Researcher: The target is an N-acetylmuramoyl-L-alanine amidase from Planctomycetota, or possibly one domain of it.

Target sequence: MPRVPVAKKWKYIVVHHSASPSGSADAFDYFHRVKRGWEGGLGYHFVIGNGHGSGDGQVEVGHRWLYQSHGAHAGQVEYNQRGIGVCLVGNFEEDYPSPQQMANLVALIRELQQLCDVPSENVVLHRHIRDTECPGRNFPYYEVLAQLLR

Starting minibinder: MRREEREVRELQREVASAKNRGELRRVAARVLELGERVASEEDEEFFAFIKFLKRLAEDGEVKRAQLKDFLQQFLKFLEERIRRSR

Here is the predicted structure of the unmutated complex.
């Protein structure tokens, strides 16, 4: 993770899936800028690839993390302003995160928890804070917690 | 069916039917009581989840969907553990 001054505003980590079988930070940045009209581009702070469009388990750092700026991922003001958005490439209504994606997600979350003092109860799924299926019914929330609580 | 297994199934129904955080917190309290009765001192993962559920249920800002999601999965964990008990 690149060295940046970390703002003190971060209170949450919010986990998403892309709901697509492939992707990358660059692809989603283009999608958000072109299809969504977001001048800021990529709404997430981090993207974790699945081997299709980006490396399997590859953690890509978004510009919103580099600049410590608000996200555009949660659909709710507080969680965009104070929530670190982490997106796994995949559709976990139909598929499952890869072992590399899960390992690197947990490692990233632990690092962010240390940097920002985010307690494990504030590591949430998108559907915990908004009426959505994201990050999919097959996303293994319990397994993430099992590793964080060791 | 064992008494603990019946308790788990009843708690699963209560989680599914709970309408708000207050109801979920009351179910969580009963889940904690059951968990402590069936816990083994050597099961570090189990105790970590019990401790987490305590923090989650006591958090005044806990999201209903998060508590419900955790309770549903923890009760599945309890059910399997009770069925596999020696």
């Amino acid at each position: 993770m690149p060295r940046v001054p970390v703002a003190k505003k971060w209170k949450y980590i919010v986990v998403h899936h892309s709901a697509s079988p492939s992707g990358s930070a660059d692809a989603f940045d283009y999608f958000h800028r072109v299809k969504r009209g977001w001048e800021g581009g990529l709404g997430y702070h981090f993207v974790i690839g699945n081997g299709h469009g980006s490396g399997d388990g590859q953690v890509e750092v978004g510009h919103r993390w580099l600049y410590q700026s608000h996200g555009a991922h949660a659909g709710q003001v507080e969680y965009n302003q104070r929530g670190i958005g982490v997106c796994l490439v995949g559709n976990f209504e139909e598929d499952y995160p890869s072992p590399q994606q899960m390992a690197n997600l947990v490692a990233l979350i632990r690092e962010l928890q240390q940097l920002c003092d985010v307690p494990s109860e504030n590591v949430v799924l998108h559907r915990h804070i908004r009426d959505t299926e994201c990050p999919g019914r097959n996303f293994p929330y319990y397994e993430v917690l099992a590793q964080l609580l060791r | 069916m064992r008494r603990e297994e019946r308790e788990v199934r009843e708690l699963q129904r209560e989680v599914a039917s709970a309408k708000n955080r207050g109801e979920l917190r009351r179910v969580a309290a009963r889940v904690l009581e059951l968990g402590e009765r069936v816990a083994s001192e050597e099961d570090e993962e189990f105790f970590a989840f019990i401790k987490f559920l305590k923090r989650l249920a006591e958090d005044g800002e806990v999201k209903r969907a998060q508590l419900k999601d955790f309770l549903q999965q923890f009760l599945k964990f309890l059910e399997e553990r009770i069925r596999r008990s020696r």

What is the site like?

Modeller: The target offers a hydrophobic helical face of Tyr141, Tyr142, Leu145, Ala146 and Leu149, beside polar residues including Lys11, Glu121, Arg127 and His128. The binder meets it with helices 3 and 4 and the loop between them. All structures here, and every verdict on binding, are computed rather than measured.

Researcher: Each step is compared with the reference, the best design so far. What about the binder's Phe52 to Tyr with Gln66 to Tyr? Phe52, in helix 3, rests on the target's Ser120, Glu121, Leu145 and Leu149. Gln66, in helix 4, touches His128 and hydrogen-bonds to Tyr141 and the Glu121 backbone.

Modeller: The modelled interaction gets much weaker, and the binder cannot be placed reliably. Both side chains grow, so crowding is plausible, but neither can be blamed individually.

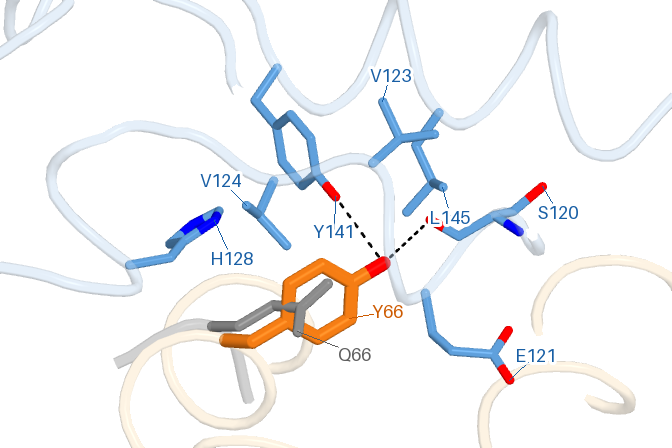
Binder Gln66 to Tyr near target Glu121, His128 and Tyr141, with the old side chain gray, the new one orange and target residues blue. Dashes in these pictures mark polar contacts in a single prediction; the discussion ignores those that don't recur across predictions.

Researcher: And Gln73 to Arg, where helix 4 lies against the target's Tyr142?

Modeller: The predicted effect is strongly negative. With the binding geometry uncertain, I can only suggest that a long, charged side chain fits poorly beside that ring.

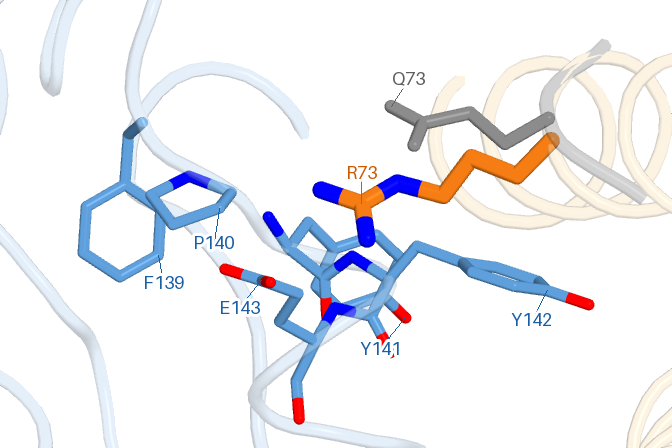
Gln73 to Arg, overlaid on the earlier pose, near target Tyr141, Tyr142 and Glu143.

Researcher: What if Gln66, with its hydrogen bonds to the target's Glu121 and Tyr141, goes to Met?

Modeller: That is predicted to destabilize the complex. Met touches Glu121, Val124 and His128 but loses the hydrogen bonds, and greasy contact apparently does not replace them.

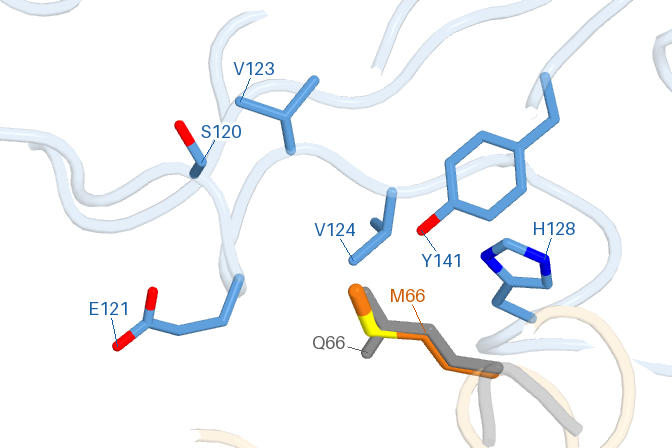
Gln66 to Met beside target Glu121, Val124, His128 and Tyr141.

Researcher: How about Phe52 to Trp, against the target's Leu145 and Leu149?

Modeller: The modelled interaction gets far weaker. No dependable pose emerges, perhaps because the double ring is too large for the space.

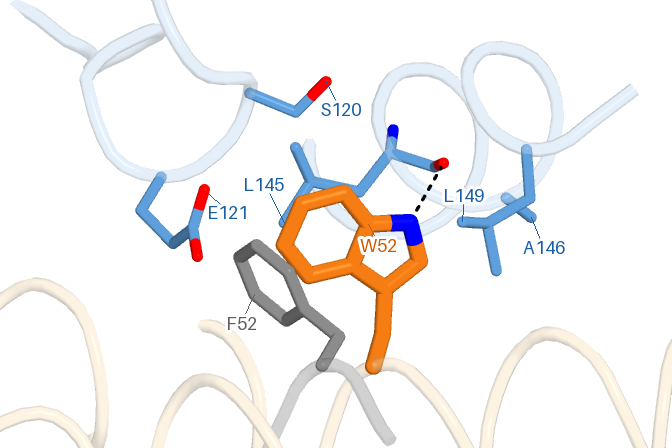
Phe52 to Trp among target Ser120, Glu121, Leu145 and Leu149.

Researcher: And Phe52 to Tyr alone, against those same leucines?

Modeller: Its predicted effect is negative. Tyr keeps the same neighbours, but the binder's Gln66 loses its hydrogen bond to Tyr141. The added hydroxyl may disturb a snug fit.

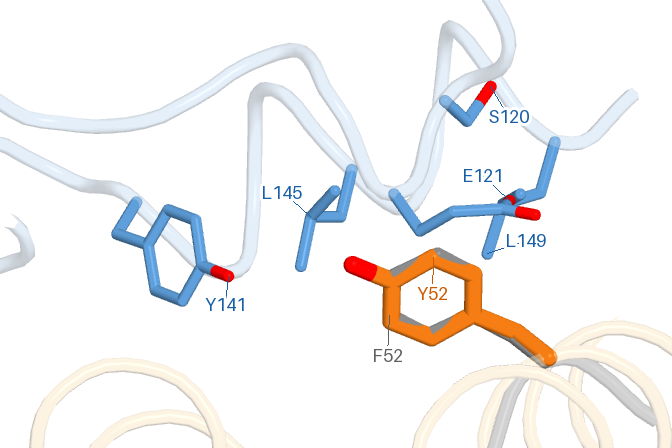
Phe52 to Tyr near target Glu121, Tyr141, Leu145 and Leu149.

Researcher: Consider Lys63 to Pro with Gln66 to His. Lys63, in the binder's loop, leans on the target's Tyr79, while Gln66 bonds to Glu121 and Tyr141.

Modeller: Together they are predicted to destabilize the complex. His preserves those hydrogen bonds, but Pro only grazes Tyr79, His128 and Ile129. The binder's Leu56 gains contact with Glu121, and its Phe70 leaves Tyr142. Proline's short, rigid ring is a possible cause, though this step cannot separate the mutations.

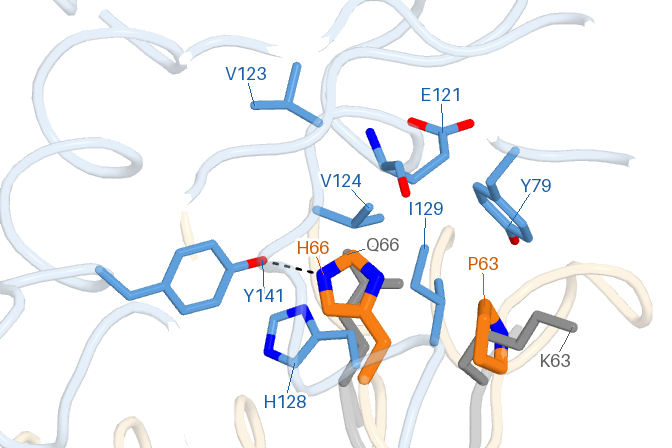
Gln66 to His and Lys63 to Pro near target Tyr79, Glu121, His128 and Tyr141.

Researcher: What does Phe70 to Tyr do? That helix 4 ring sits on the target's Tyr142 and Leu145.

Modeller: It makes the modelled interaction much weaker. The ring keeps Leu145 but trades Tyr142 for Tyr141, suggesting that the hydroxyl is hard to accommodate in this hydrophobic spot.

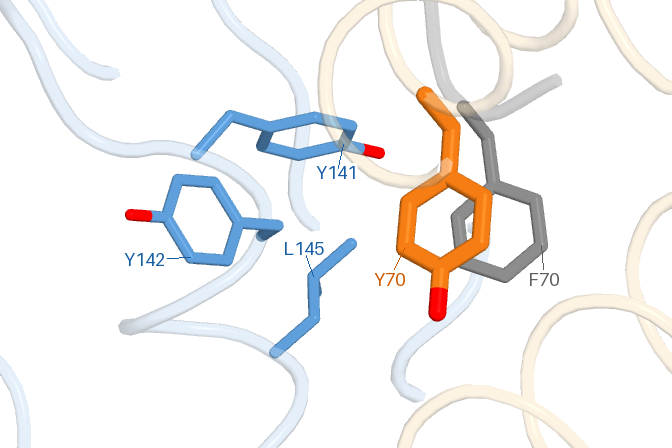
Phe70 to Tyr beside target Tyr141, Tyr142 and Leu145.

Researcher: Take Phe49 to Gly with Arg55 to Val, both in helix 3. Phe49 covers the target's Tyr142, Leu145, Ala146 and Leu149, and Arg55 forms a salt bridge with Glu121.

Modeller: The predicted effect is about neutral, so the reference stays. Gly hardly reaches Tyr142, Val touches Glu121 without a salt bridge, and the binder's Lys63 leaves Tyr79. However, the binder's Glu45 now contacts Tyr142, with a backbone hydrogen bond, and forms a salt bridge with Arg150, which may offset the losses.

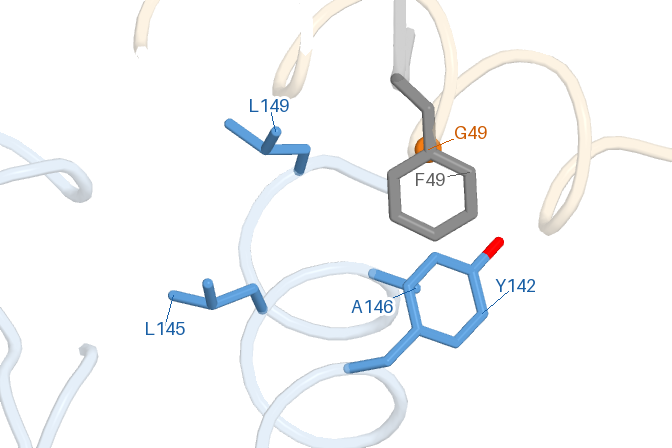
Phe49 to Gly facing target Tyr142, Leu145, Ala146 and Leu149.

Researcher: And Gln66 to His by itself, where Gln bonds to the target's Tyr141 and Glu121 backbone?

Modeller: The modelled interaction gets stronger, and this becomes the reference. His gives up the backbone bond, but keeps the Tyr141 bond and nestles against both His128 and Tyr141. The binder's Arg55 and Leu56 also settle against Glu121. A compact ring that can hydrogen-bond seems to suit these aromatic neighbours, and the result points to Pro63 as the earlier pair's liability.

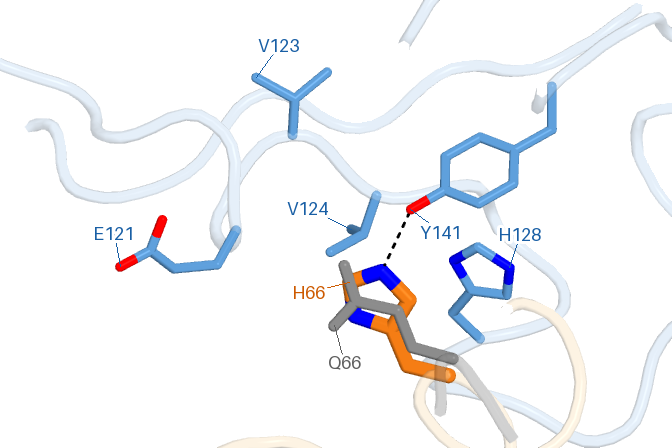
Gln66 to His near target Glu121, His128 and Tyr141.

Researcher: With His66 in place, what about Lys63 to Trp, next to the target's Tyr79?

Modeller: That is predicted to destabilize the complex severely, leaving no trustworthy placement. A slender, flexible chain may fit here where a bulky ring cannot.

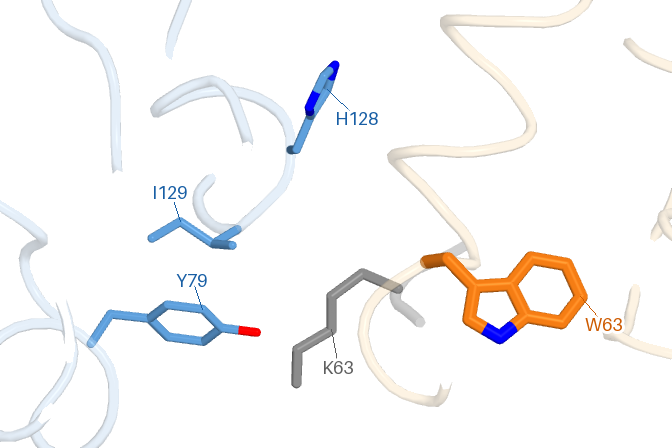
Lys63 to Trp near target Tyr79, His128 and Ile129.

Researcher: What about Phe52 to His, between the target's Ser120, Glu121 and the leucines?

Modeller: The predicted effect is heavily negative. His keeps those neighbours, but the binder loses Arg55's salt bridge, His66's packing against Tyr141 and Phe70's against Tyr142. New contacts from His66 to Glu121 and from its Asp69 to Tyr141 do not compensate. A polar ring is probably a poor partner for leucines.

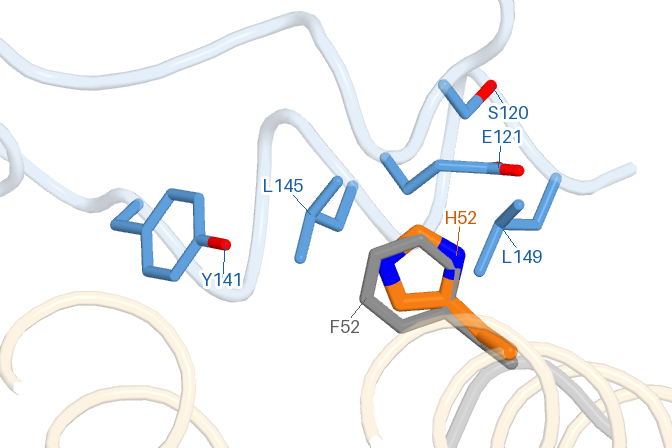
Phe52 to His near target Ser120, Glu121, Leu145 and Leu149.

Researcher: And Phe49 to Tyr, on the target face running from Tyr142 to Leu149?

Modeller: Here the modelled interaction gets weaker. Tyr retains only Leu149, although the binder's His66 gains Glu121. The hydroxyl may push the ring off the hydrophobic surface.

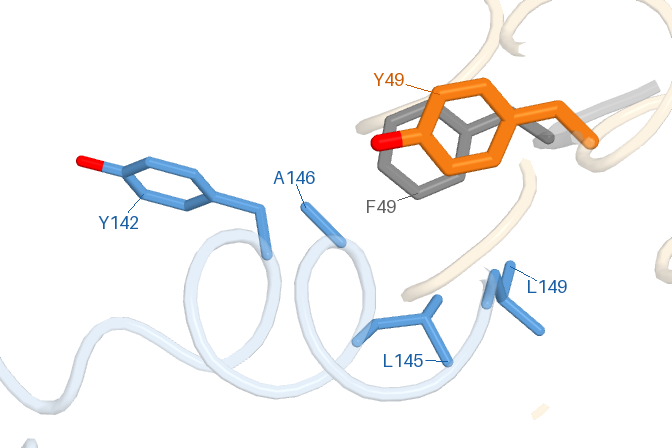
Phe49 to Tyr beside target Tyr142, Leu145, Ala146 and Leu149.

Researcher: How does Phe49 to Leu fare on that same face?

Modeller: It is predicted to destabilize the complex. Leu merely brushes Tyr142, Ala146 and Leu149, while the binder's Phe70 leaves Tyr142 and Arg55 loses packing against Glu121. Phe seems to cover this patch best, though the glycine variant suggests that other contacts can stand in.

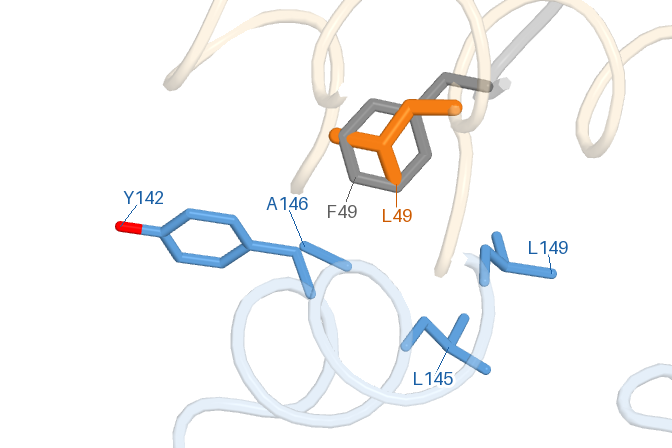
Phe49 to Leu beside target Tyr142, Leu145, Ala146 and Leu149.

Researcher: What about Ala48 to Asn? This helix 3 residue scarcely reaches the target's Leu149.

Modeller: The predicted effect is positive, and Asn48 joins the reference. It lies against Leu149 and hydrogen-bonds to its backbone. That added anchor probably outweighs the binder's lost contacts from Leu56 to Glu121 and from Phe70 to Tyr142.

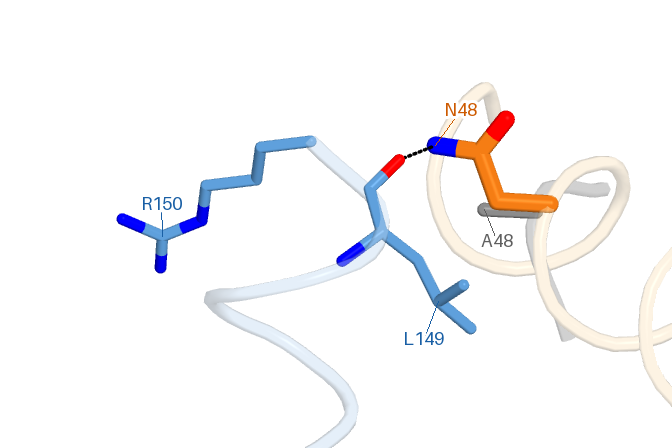
Ala48 to Asn near target Leu149 and Arg150.

Researcher: And Arg55 to Tyr? Arg lies along the target's Glu121 and pairs with its charge.

Modeller: The modelled interaction gets far weaker, with no convincing pose. Tyr cannot form the salt bridge, but Val also lacked it in a neutral pair, so the ring's bulk may matter too.

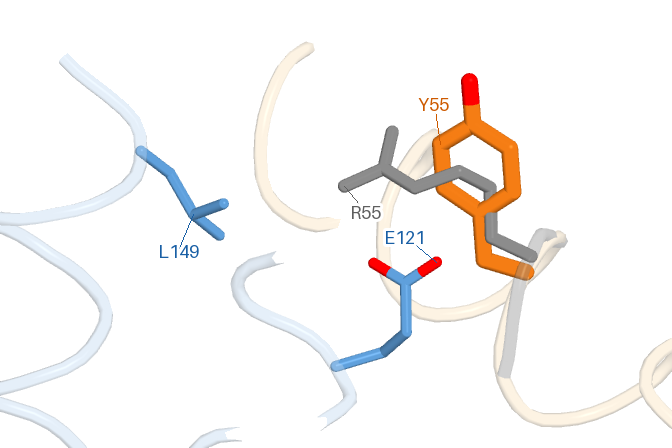
Arg55 to Tyr near target Glu121 and Leu149.

Researcher: In the binder's loop, consider Asp59 to Lys with Glu61 to Asp. Asp59 only skims the target's Glu121 and Asn122, and Glu61 forms a salt bridge with Lys11.

Modeller: The pair is predicted to stabilize the complex, and both are carried forward. Lys59 rests against Glu121 and hydrogen-bonds to Asn122. Asp61 keeps the salt bridge and adds a hydrogen bond to Tyr12, while the binder's Phe70 regains Tyr142. Replacing a negative charge near Glu121 with a positive one plausibly helps, but neither mutation is isolated.

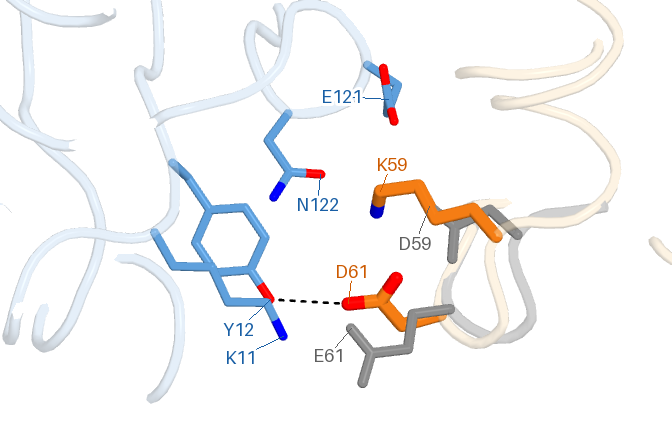
Glu61 to Asp and Asp59 to Lys near target Lys11, Tyr12, Glu121 and Asn122.

Researcher: What about Arg3 to Leu with Phe52 to His? Arg3, in helix 1, has no lasting target contact, while Phe52 sits against the target's Ser120, Glu121 and leucines.

Modeller: The predicted effect is negative. Leu3 also stays clear of the target, and His52 keeps the same neighbours, so the contacts do not explain it. The result agrees with the earlier cost of His52 alone.

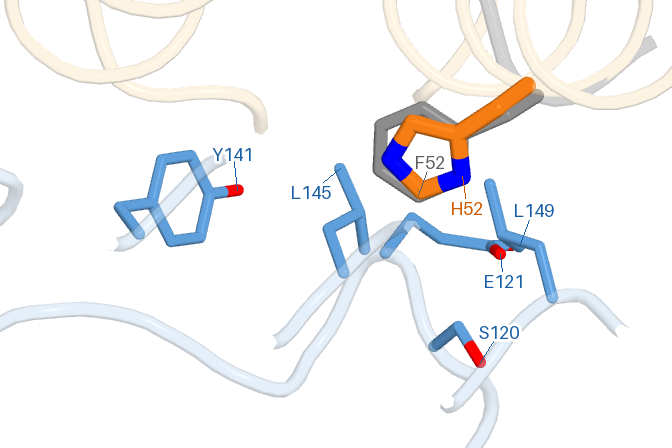
Phe52 to His among target Ser120, Glu121, Leu145 and Leu149.

Researcher: And Phe52 to His, at that same spot, with Lys63 to Pro? Lys63 now touches the target's Tyr79 and Ile129.

Modeller: They are predicted to destabilize the complex greatly. His keeps its neighbours, but Pro makes only glancing contact. The binder's Leu56 gains Glu121, while Arg55 loses its salt bridge and Asp61 its bond to Tyr12. Both mutations may contribute.

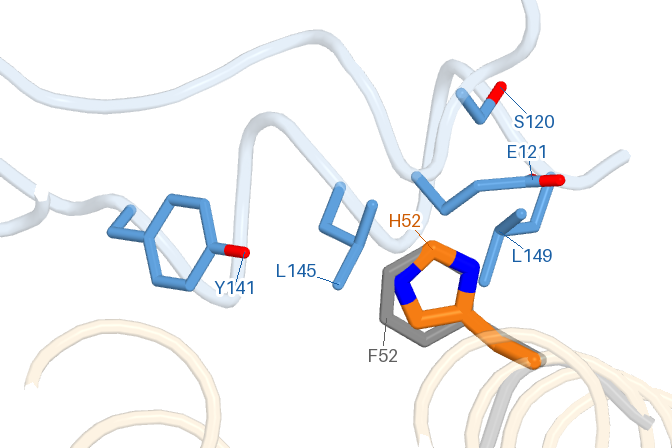
Phe52 to His beside target Glu121, Tyr141, Leu145 and Leu149.

Researcher: Which design is best overall?

Modeller: The one carrying Ala48 to Asn, Asp59 to Lys, Glu61 to Asp and Gln66 to His. Its modelled interaction is much stronger than the starting design's, and its interface is predicted with confidence.

Final sequence: MRREEREVRELQREVASAKNRGELRRVAARVLELGERVASEEDEEFFNFIKFLKRLAEKGDVKRAHLKDFLQQFLKFLEERIRRSR

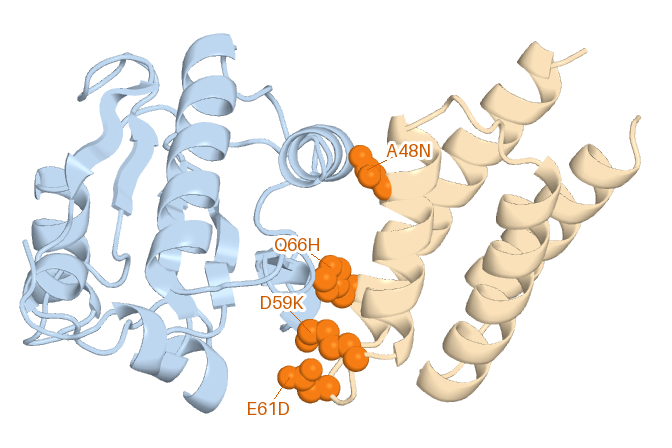
The final complex, with the target pale blue, the binder pale orange and the changed side chains as orange spheres.

Researcher: What does this target want from a binder?

Modeller: The predictions favor Phe at binder positions 49, 52 and 70 against the target's hydrophobic face, alongside Gln73 and the unvaried Phe77 at Tyr142. At position 66 they favor His, a small ring that hydrogen-bonds to Tyr141.

Around that core they favor matched polar partners: binder Asn48 for the Leu149 backbone, Arg55 and Lys59 by Glu121 and Asn122, and Asp61 for Lys11 and Tyr12, with Lys59 and Asp61 supported only as a pair. Binder Lys63 stays against Tyr79 and Ile129, and the unvaried Asp69 pairs with Arg127 and His128.

They disfavor hydroxyls on the core rings, Leu at 49, His or Trp at 52, Tyr at 55, Trp and probably Pro at 63, Met at 66 and Arg at 73.